Client: The target is the chaperone NapD from Desulfobulbus sp., with this sequence: MLIHTRLFMVVGGVVITVSPADKREVELALIKLMGVQVYGSDEEGNIIATITSEDEATMNTVIENINVLAPVTRVHIAYLNNDTVDDNFM

My starting design is an 88-residue minibinder: LNMRLVIGFLPHLTPSQRRSFIENVSPEYDFSFDSVLRGLKSYMDSEEVRRETLEVFAANLDDIGEEIGLSSEEVERLRKVVEEYLSQ

A model of the two together, with the target as the first chain:
């Protein structure tokens, strides 16, 4: 039995593509998903987000929940590793 | 994917995450020196600009430049731009 008392074990970064008109709606939906943080977005409808989850199966579920959002046309996995979310920047 | 967004994001990543990010997105996005320079200046002019982010960008610029394929001269030109901004 794994009792993990510390930190999430899987971290991923994704680029989510939507039409520019739907961007704000998708950003609001993303922040409601467990472990998802929106870094930012551009005027072309690309959104960078990070996902932290307890295991790979949970990560895949979160990615699928993003993919099924109607305005989302693509979810591109940019990186995936088994570390904590690194928010210690300098 | 706008380079302004990329420039602001890369400094938040570990070295391994950054290499993976660049490798996975580079087939679809332009990482030329001109694009990176414009993106950097755009980031500096944006409401999202943070001095800490630019300090980390500059500190890792040799590695970032190698990862995206910039020459030493191009890296030093980018460093000069960042250092000039930070001197303000």
């Amino acid at each position: 039995m794994l009792i993990h008392t510390r930190l999430f074990m899987v971290v991923g970064g994704v680029v989510i593509t939507v039409s520019p008109a739907d961007k704000r709606e998708v950003e609001l939906a993303l922040i409601k998903l467990m472990g998802v943080q929106v870094y930012g977005s551009d005027e072309e409808g690309n959104i960078i987000a990070t996902i932290t989850s307890e295991d790979e199966a949970t990560m895949n579920t979160v990615i699928e929940n993003i993919n099924v959002l109607a305005p989302v046309t693509r979810v591109h996995i940019a990186y995936l590793n088994n570390d904590t979310v690194d928010d210690n920047f300098m | 994917l706008n380079m302004r967004l990329v420039i602001g994001f890369l400094p938040h990543l570990t070295p391994s995450q950054r290499r993976s990010f660049i490798e996975n997105v580079s087939p679809e996005y332009d990482f030329s020196f001109d694009s990176v320079l414009r993106g950097l200046k755009s980031y500096m002019d944006s409401e999202e600009v943070r001095r800490e982010t630019l300090e980390v960008f500059a500190a890792n610029l040799d590695d970032i430049g190698e990862e995206i394929g910039l020459s030493s001269e191009e890296v030093e030109r980018l460093r000069k731009v960042v250092e000039e901004y930070l001197s303000q």

Where does it sit?

Consultant: All structures and outcomes here are computed, not measured. The binder lies against the target's strands. Its N-terminus and first helix follow the target's Tyr39 to Glu44 and cover Ile48, while its second helix runs along the target's Arg74 to Tyr79.

Client: What happens in round one, with G8V/P11Y/Q17V?

Consultant: The modelled interaction gets much weaker, with no reliable pose. In the starting binder, Gly8 makes a backbone hydrogen bond to the target's Tyr39, Gln17 rests against its Tyr79 and Asn81, and Pro11 has no steady contact. Valine might crowd the close approach at position 8, but the changes cannot be separated.

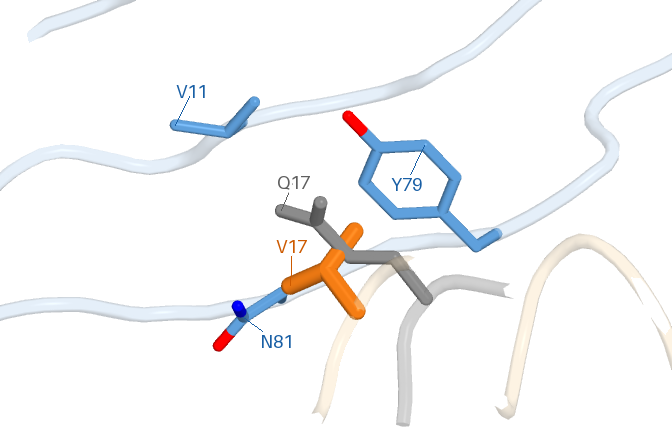
Q17V near the target's Tyr79 and Asn81, with the old side chain gray, the new one orange and target residues blue. In every panel, a dashed line is a polar contact in that particular model; the text counts only contacts that most of the models share.

Client: And P11L?

Consultant: It underperforms the starting design in silico. Neither proline nor leucine holds a target contact here. Elsewhere, the binder's Phe21 gains the target's Val15, but its Leu1 loses Ile48 and its Arg4 loses a salt bridge to Glu43. Replacing the rigid proline may subtly shift the first helix.

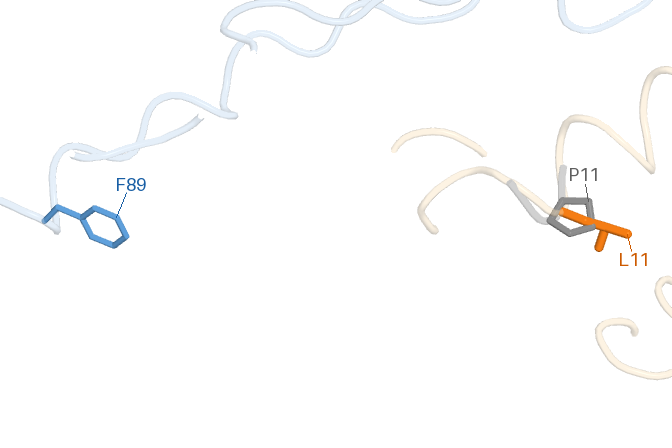
P11L with the target's Phe89.

Client: What about L13F?

Consultant: The predicted effect is strongly negative. The binder's Leu13, in the loop between the first two helices, leans on the target's Tyr79. Phenylalanine leaves no trustworthy pose, suggesting that this spot needs a particular shape as well as hydrophobicity.

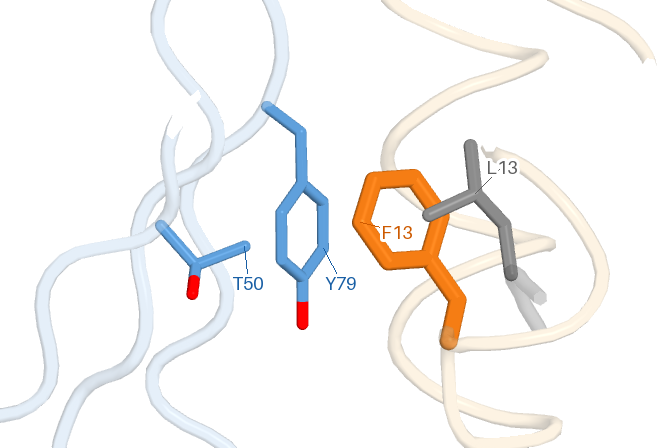
L13F beside the target's Thr50 and Tyr79.

Client: How does R4K/V25I/V81I fare?

Consultant: It outperforms the starting design in silico and becomes the current lead. In the binder's second helix, Ile25 settles against the target's His76 and Ala78, which the smaller valine only grazed. Lys4 gives up arginine's salt bridge to the target's Glu43, and binder position 81 stays off the interface. Fuller packing is a plausible cause, though this round cannot assign credit.

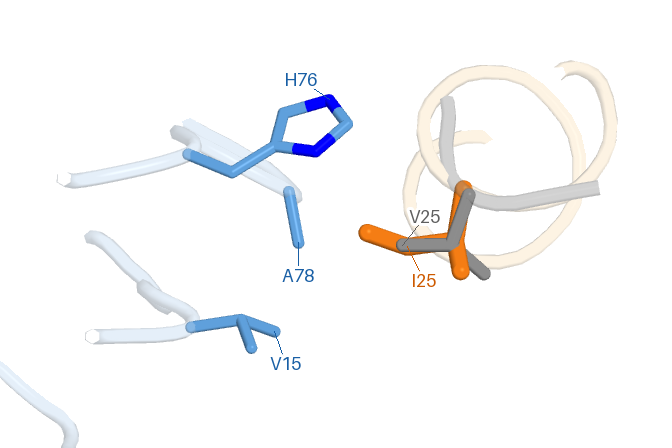
V25I near the target's Val15, His76 and Ala78.

Client: What does E67A do on top of that?

Consultant: The modelled interaction gets stronger, so this is now the current lead. Position 67, in the binder's fourth helix, has no steady target contact either way. The binder's Leu1 regains a backbone hydrogen bond to the target's Glu44 and its His12 regains Tyr39, while its Ser20 loses packing against Tyr79. The effect seems indirect, perhaps because alanine favors a helix.

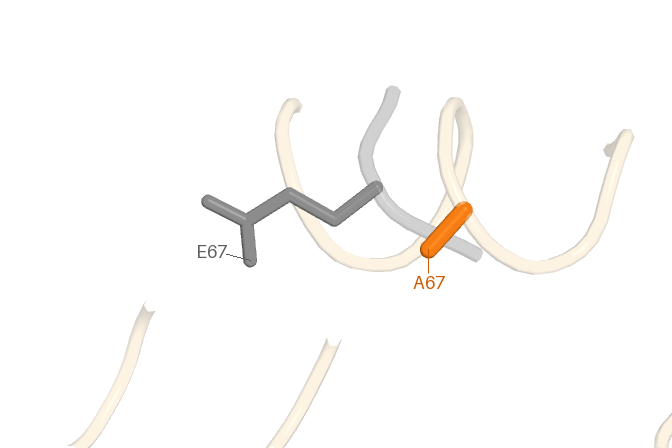
E67A, with the old binder laid onto the new pose and no target residue close enough to draw.

Client: And I25V?

Consultant: The reversal is predicted to be harmful, so Ile25 stays, and it probably contributed to the earlier gain. The contacts don't explain why: in the current lead, isoleucine only brushes the target's Val15, His76 and Ala78, whereas valine rests on Ala78 and the binder's Ser20 recovers its packing against Tyr79.

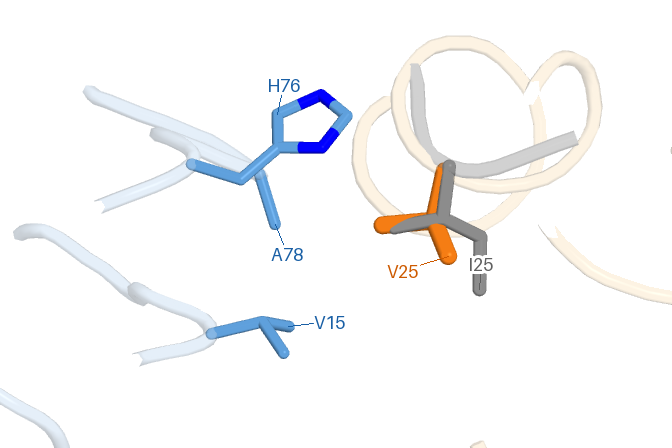
I25V near the target's Val15, His76 and Ala78.

Client: What comes of L5F/Q17N/S20N?

Consultant: It is far less likely to bind than the current lead, by the model, and has no dependable pose. The binder's Leu5 nestles among the target's Tyr39, Gly40, Ser41, Asp42 and Ile48. Its Gln17 touches Tyr79, and its Ser20 hydrogen-bonds to the backbone of Ala78. A ring may overfill Leu5's space, though either asparagine could also be responsible.

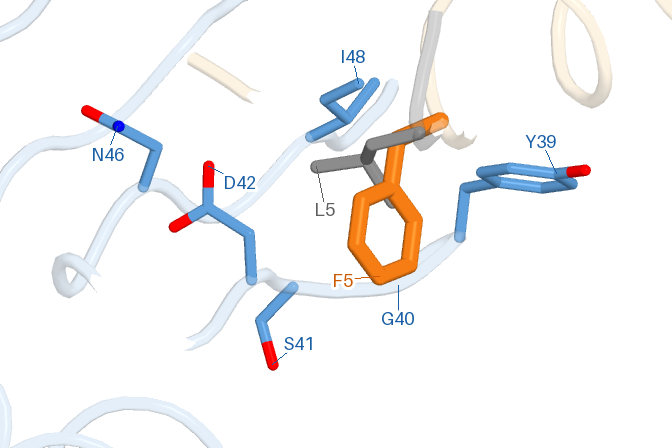
L5F among the target's Tyr39 to Asp42 and Ile48.

Client: And L5A?

Consultant: The predicted effect is severely negative, and no convincing pose remains. Alanine probably cannot cover the surface that leucine fills between the target's Ile48 and the strand from Tyr39 to Asp42. This single change marks the binder's Leu5 as a likely anchor.

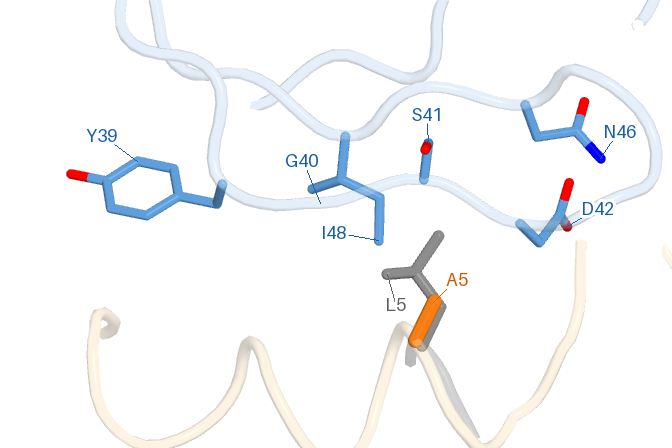
L5A among the target's Tyr39 to Asp42 and Ile48.

Client: How about H12Q/L13I/F21E?

Consultant: It underperforms badly in silico, without a settled pose. In the current lead, His12 lies against the target's Tyr39, Leu13 against Tyr79, and Phe21 against Ala78 and Tyr79. Burying glutamate's charge in that nonpolar patch would be costly, but its share of the loss is unknown.

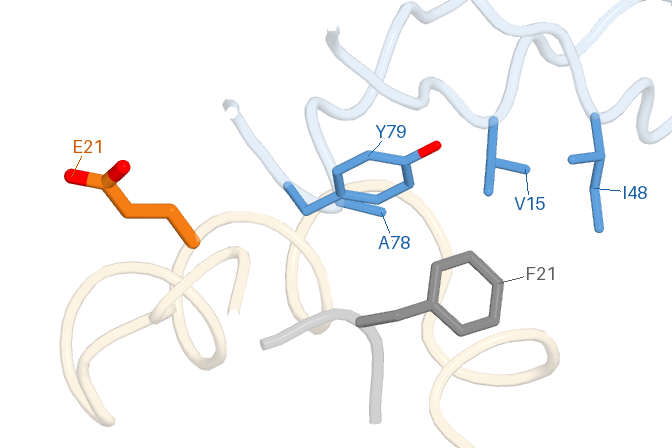
F21E laid onto the earlier pose, near the target's Ala78 and Tyr79.

Client: What about L1Y/F9R/Y29H?

Consultant: The modelled interaction gets far weaker, and the binder's placement becomes uncertain. Its Phe9 normally spans the target's Tyr39, Ile48, Thr50 and Tyr79, a largely hydrophobic surface that seems ill suited to arginine. The binder also gives up Leu1, which meets the target's Val15 and Asn46, and the more peripheral Tyr29, so no one change can be blamed.

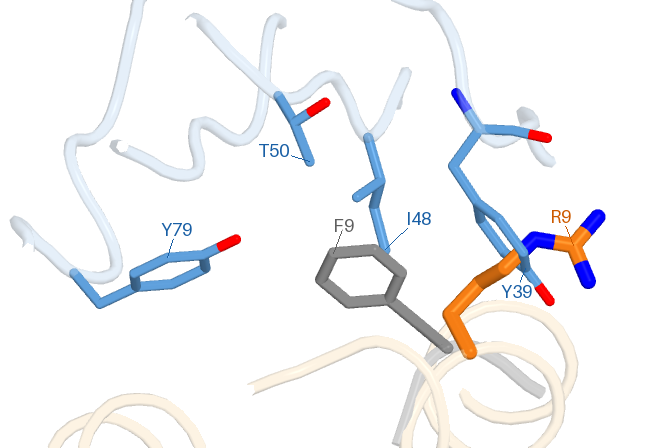
F9R laid onto the earlier pose, among the target's Tyr39, Ile48, Thr50 and Tyr79.

Client: And L1T/H12V/Q17W?

Consultant: This set is predicted to be very harmful, yielding no credible pose. Threonine and valine may lack the reach of the binder's Leu1 toward the target's Val15 and of its His12 toward Tyr39. Tryptophan also adds considerable bulk where Gln17 met the target's Tyr79. Any of these could matter.

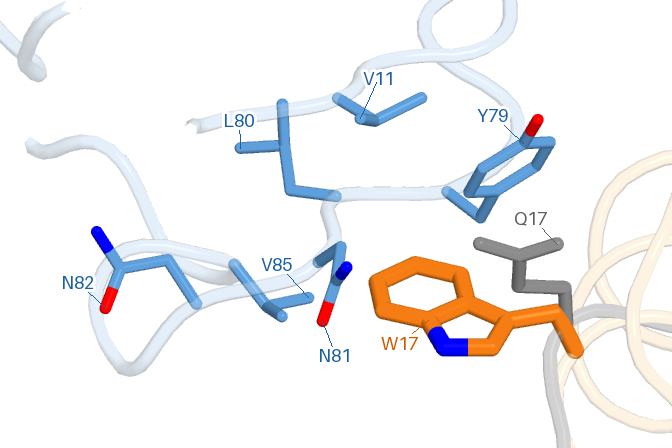
Q17W near the target's Tyr79, Leu80 and Asn81.

Client: What does F21I do?

Consultant: The design becomes much less likely to bind, by the model. The binder's Ile21 keeps contact with the target's Ala78 but loses Tyr79, which phenylalanine reached. Since both side chains are hydrophobic, the ring's reach and flat face are probably what count.

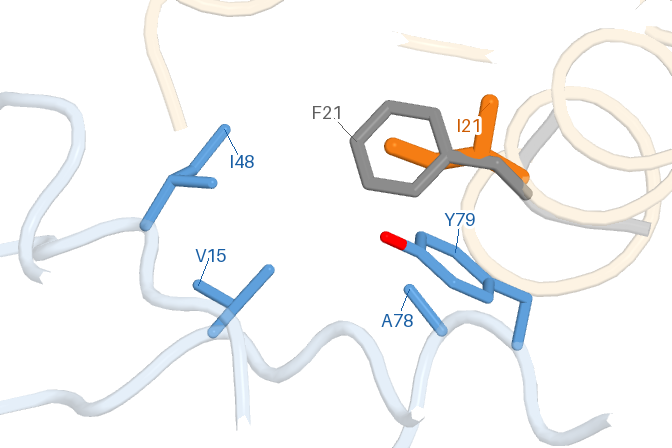
F21I near the target's Ala78 and Tyr79.

Client: And P27G?

Consultant: It is predicted to be harmless but no real gain, so the current lead keeps Pro27. Neither residue engages the target from this spot in the second helix. The binder's Tyr29 picks up a contact with the target's His76 while its Asn24 loses a backbone hydrogen bond to that residue, perhaps an even trade.

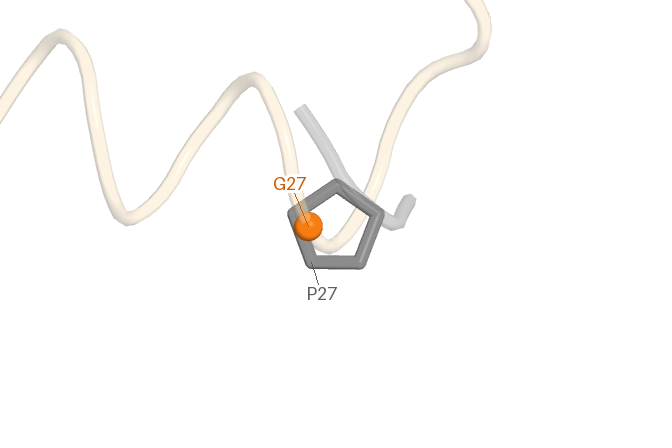
P27G, with no target residue close enough to draw.

Client: How does L1N fare?

Consultant: The predicted effect is sharply negative, and the model cannot place the binder with confidence. Leu1 sits against the target's Val15 and Asn46 and makes a backbone hydrogen bond to Glu44. Asparagine could in principle keep that bond, so the loss of nonpolar packing is the likelier cause.

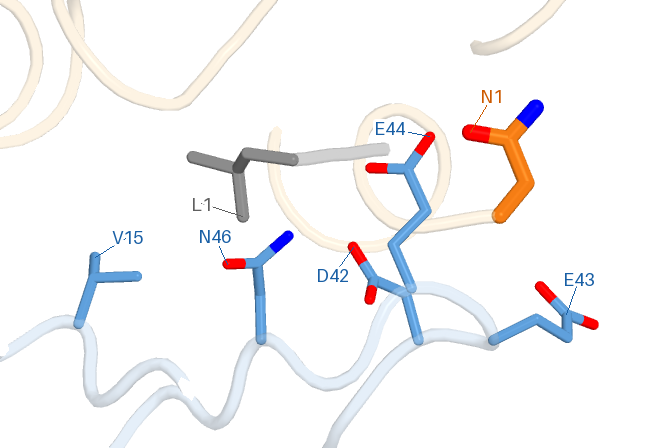
L1N laid onto the earlier pose, near the target's Val15, Glu44 and Asn46.

Client: What about H12E/L13E/Y29I?

Consultant: The modelled interaction gets much weaker, with no clear pose. Glutamates replace the binder residues that lie against the target's Tyr39 and Tyr79, and aromatic faces are generally poor partners for negative charge. The binder's Tyr29 only skims the target around Val15, Arg74 and His76, but its replacement may contribute too.

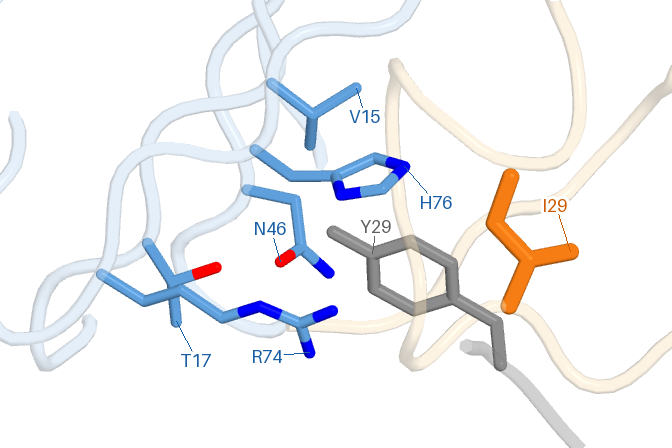
Y29I laid onto the earlier pose, near the target's Val15, Arg74 and His76.

Client: And F21V/N24E/E28R?

Consultant: It underperforms heavily in silico, and no reliable pose emerges. Besides the Phe21 ring, the binder gives up Asn24, which hydrogen-bonds with the target's His76 and the backbone of Ala78, and Glu28, which forms a salt bridge with Arg74. Glutamate's side chain cannot donate hydrogen bonds as asparagine's does, and arginine would face a like charge. Each is a plausible cause.

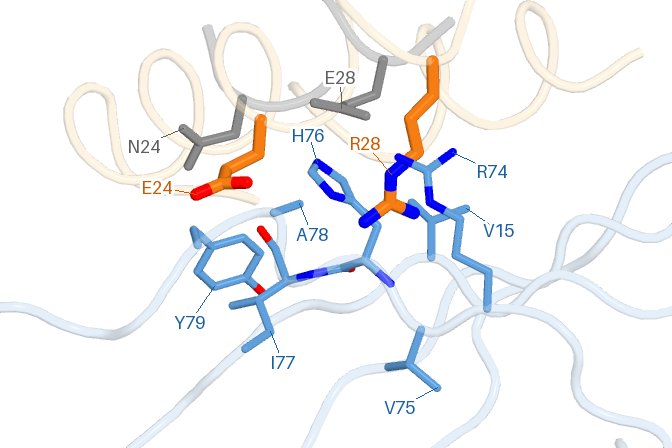
N24E/E28R laid onto the earlier pose, near the target's Arg74, His76 and Ala78.

Client: What happens with N2Y?

Consultant: Binding becomes far less likely, by the model. The binder's Asn2 lies against the target's Asp42 and makes a backbone hydrogen bond to it. With tyrosine the pose changes, and the new ring meets the target's Val11 and Val85 instead. The original arrangement may suit a small polar residue better.

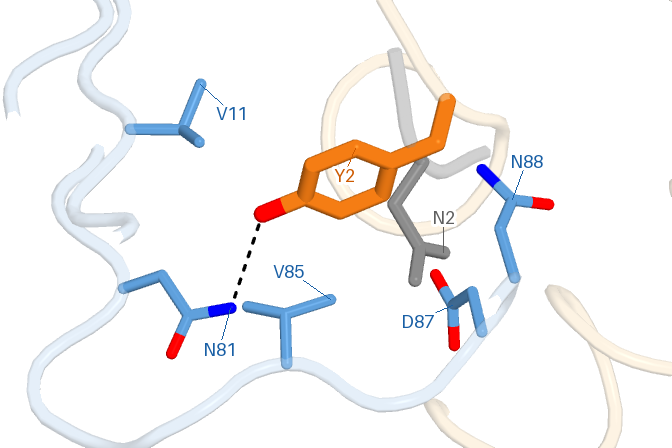
N2Y near the target's Val11 and Val85, with the old binder laid onto the new pose.

Client: And G8L?

Consultant: It is predicted to be highly harmful. The binder adopts another pose, with Leu8 against the target's Tyr79, whereas Gly8 made a backbone hydrogen bond to Tyr39. Glycine probably lets the helix approach the strand more closely than a bulky side chain allows, which also fits the earlier round containing G8V.

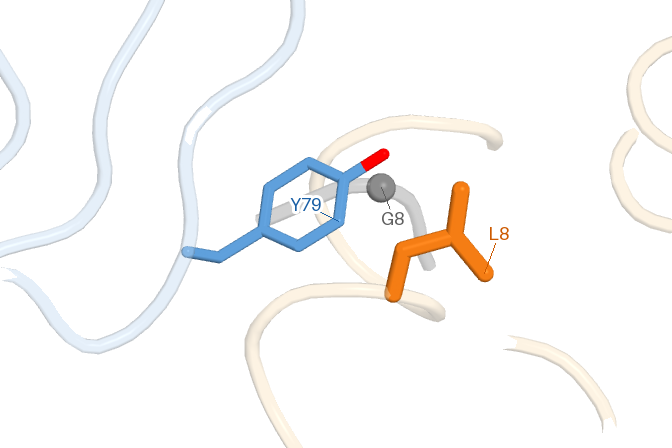
G8L beside the target's Tyr79, with the old binder laid onto the new pose.

Client: Which design is best overall?

Consultant: The one carrying R4K/V25I/E67A/V81I, which far outperforms the start in silico and has a confidently predicted interface. Its sequence is: LNMKLVIGFLPHLTPSQRRSFIENISPEYDFSFDSVLRGLKSYMDSEEVRRETLEVFAANLDDIGEAIGLSSEEVERLRKIVEEYLSQ

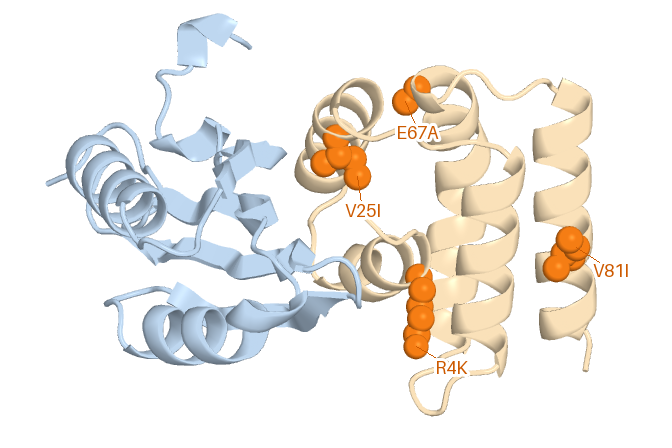
The whole final complex, with the target pale blue, the binder pale orange and side chains that differ from the start as orange spheres.

Client: So what does this target want from a binder?

Consultant: The predictions favor closely fitted hydrophobic side chains: the binder's Leu1 at the target's Val15, Leu5 at Ile48, Leu13 at Tyr79, and the Phe21 ring across Ala78 and Tyr79. They also favor glycine at binder position 8, asparagine over tyrosine at 2, isoleucine over valine at 25 and, away from the interface, alanine over glutamate at 67.

The binder's Phe9 and His12 against the target's Tyr39, its Ser20 and Asn24 hydrogen-bonding to the backbone of Ala78, and its Glu28 opposite Arg74 also look worth keeping, though they were changed only in combinations. The predictions argue against shrinking Leu5 or Phe21, adding bulk at 2, 8 or 13, making position 1 polar, swapping Pro11 for leucine and, less certainly, putting charge into the hydrophobic center of the interface.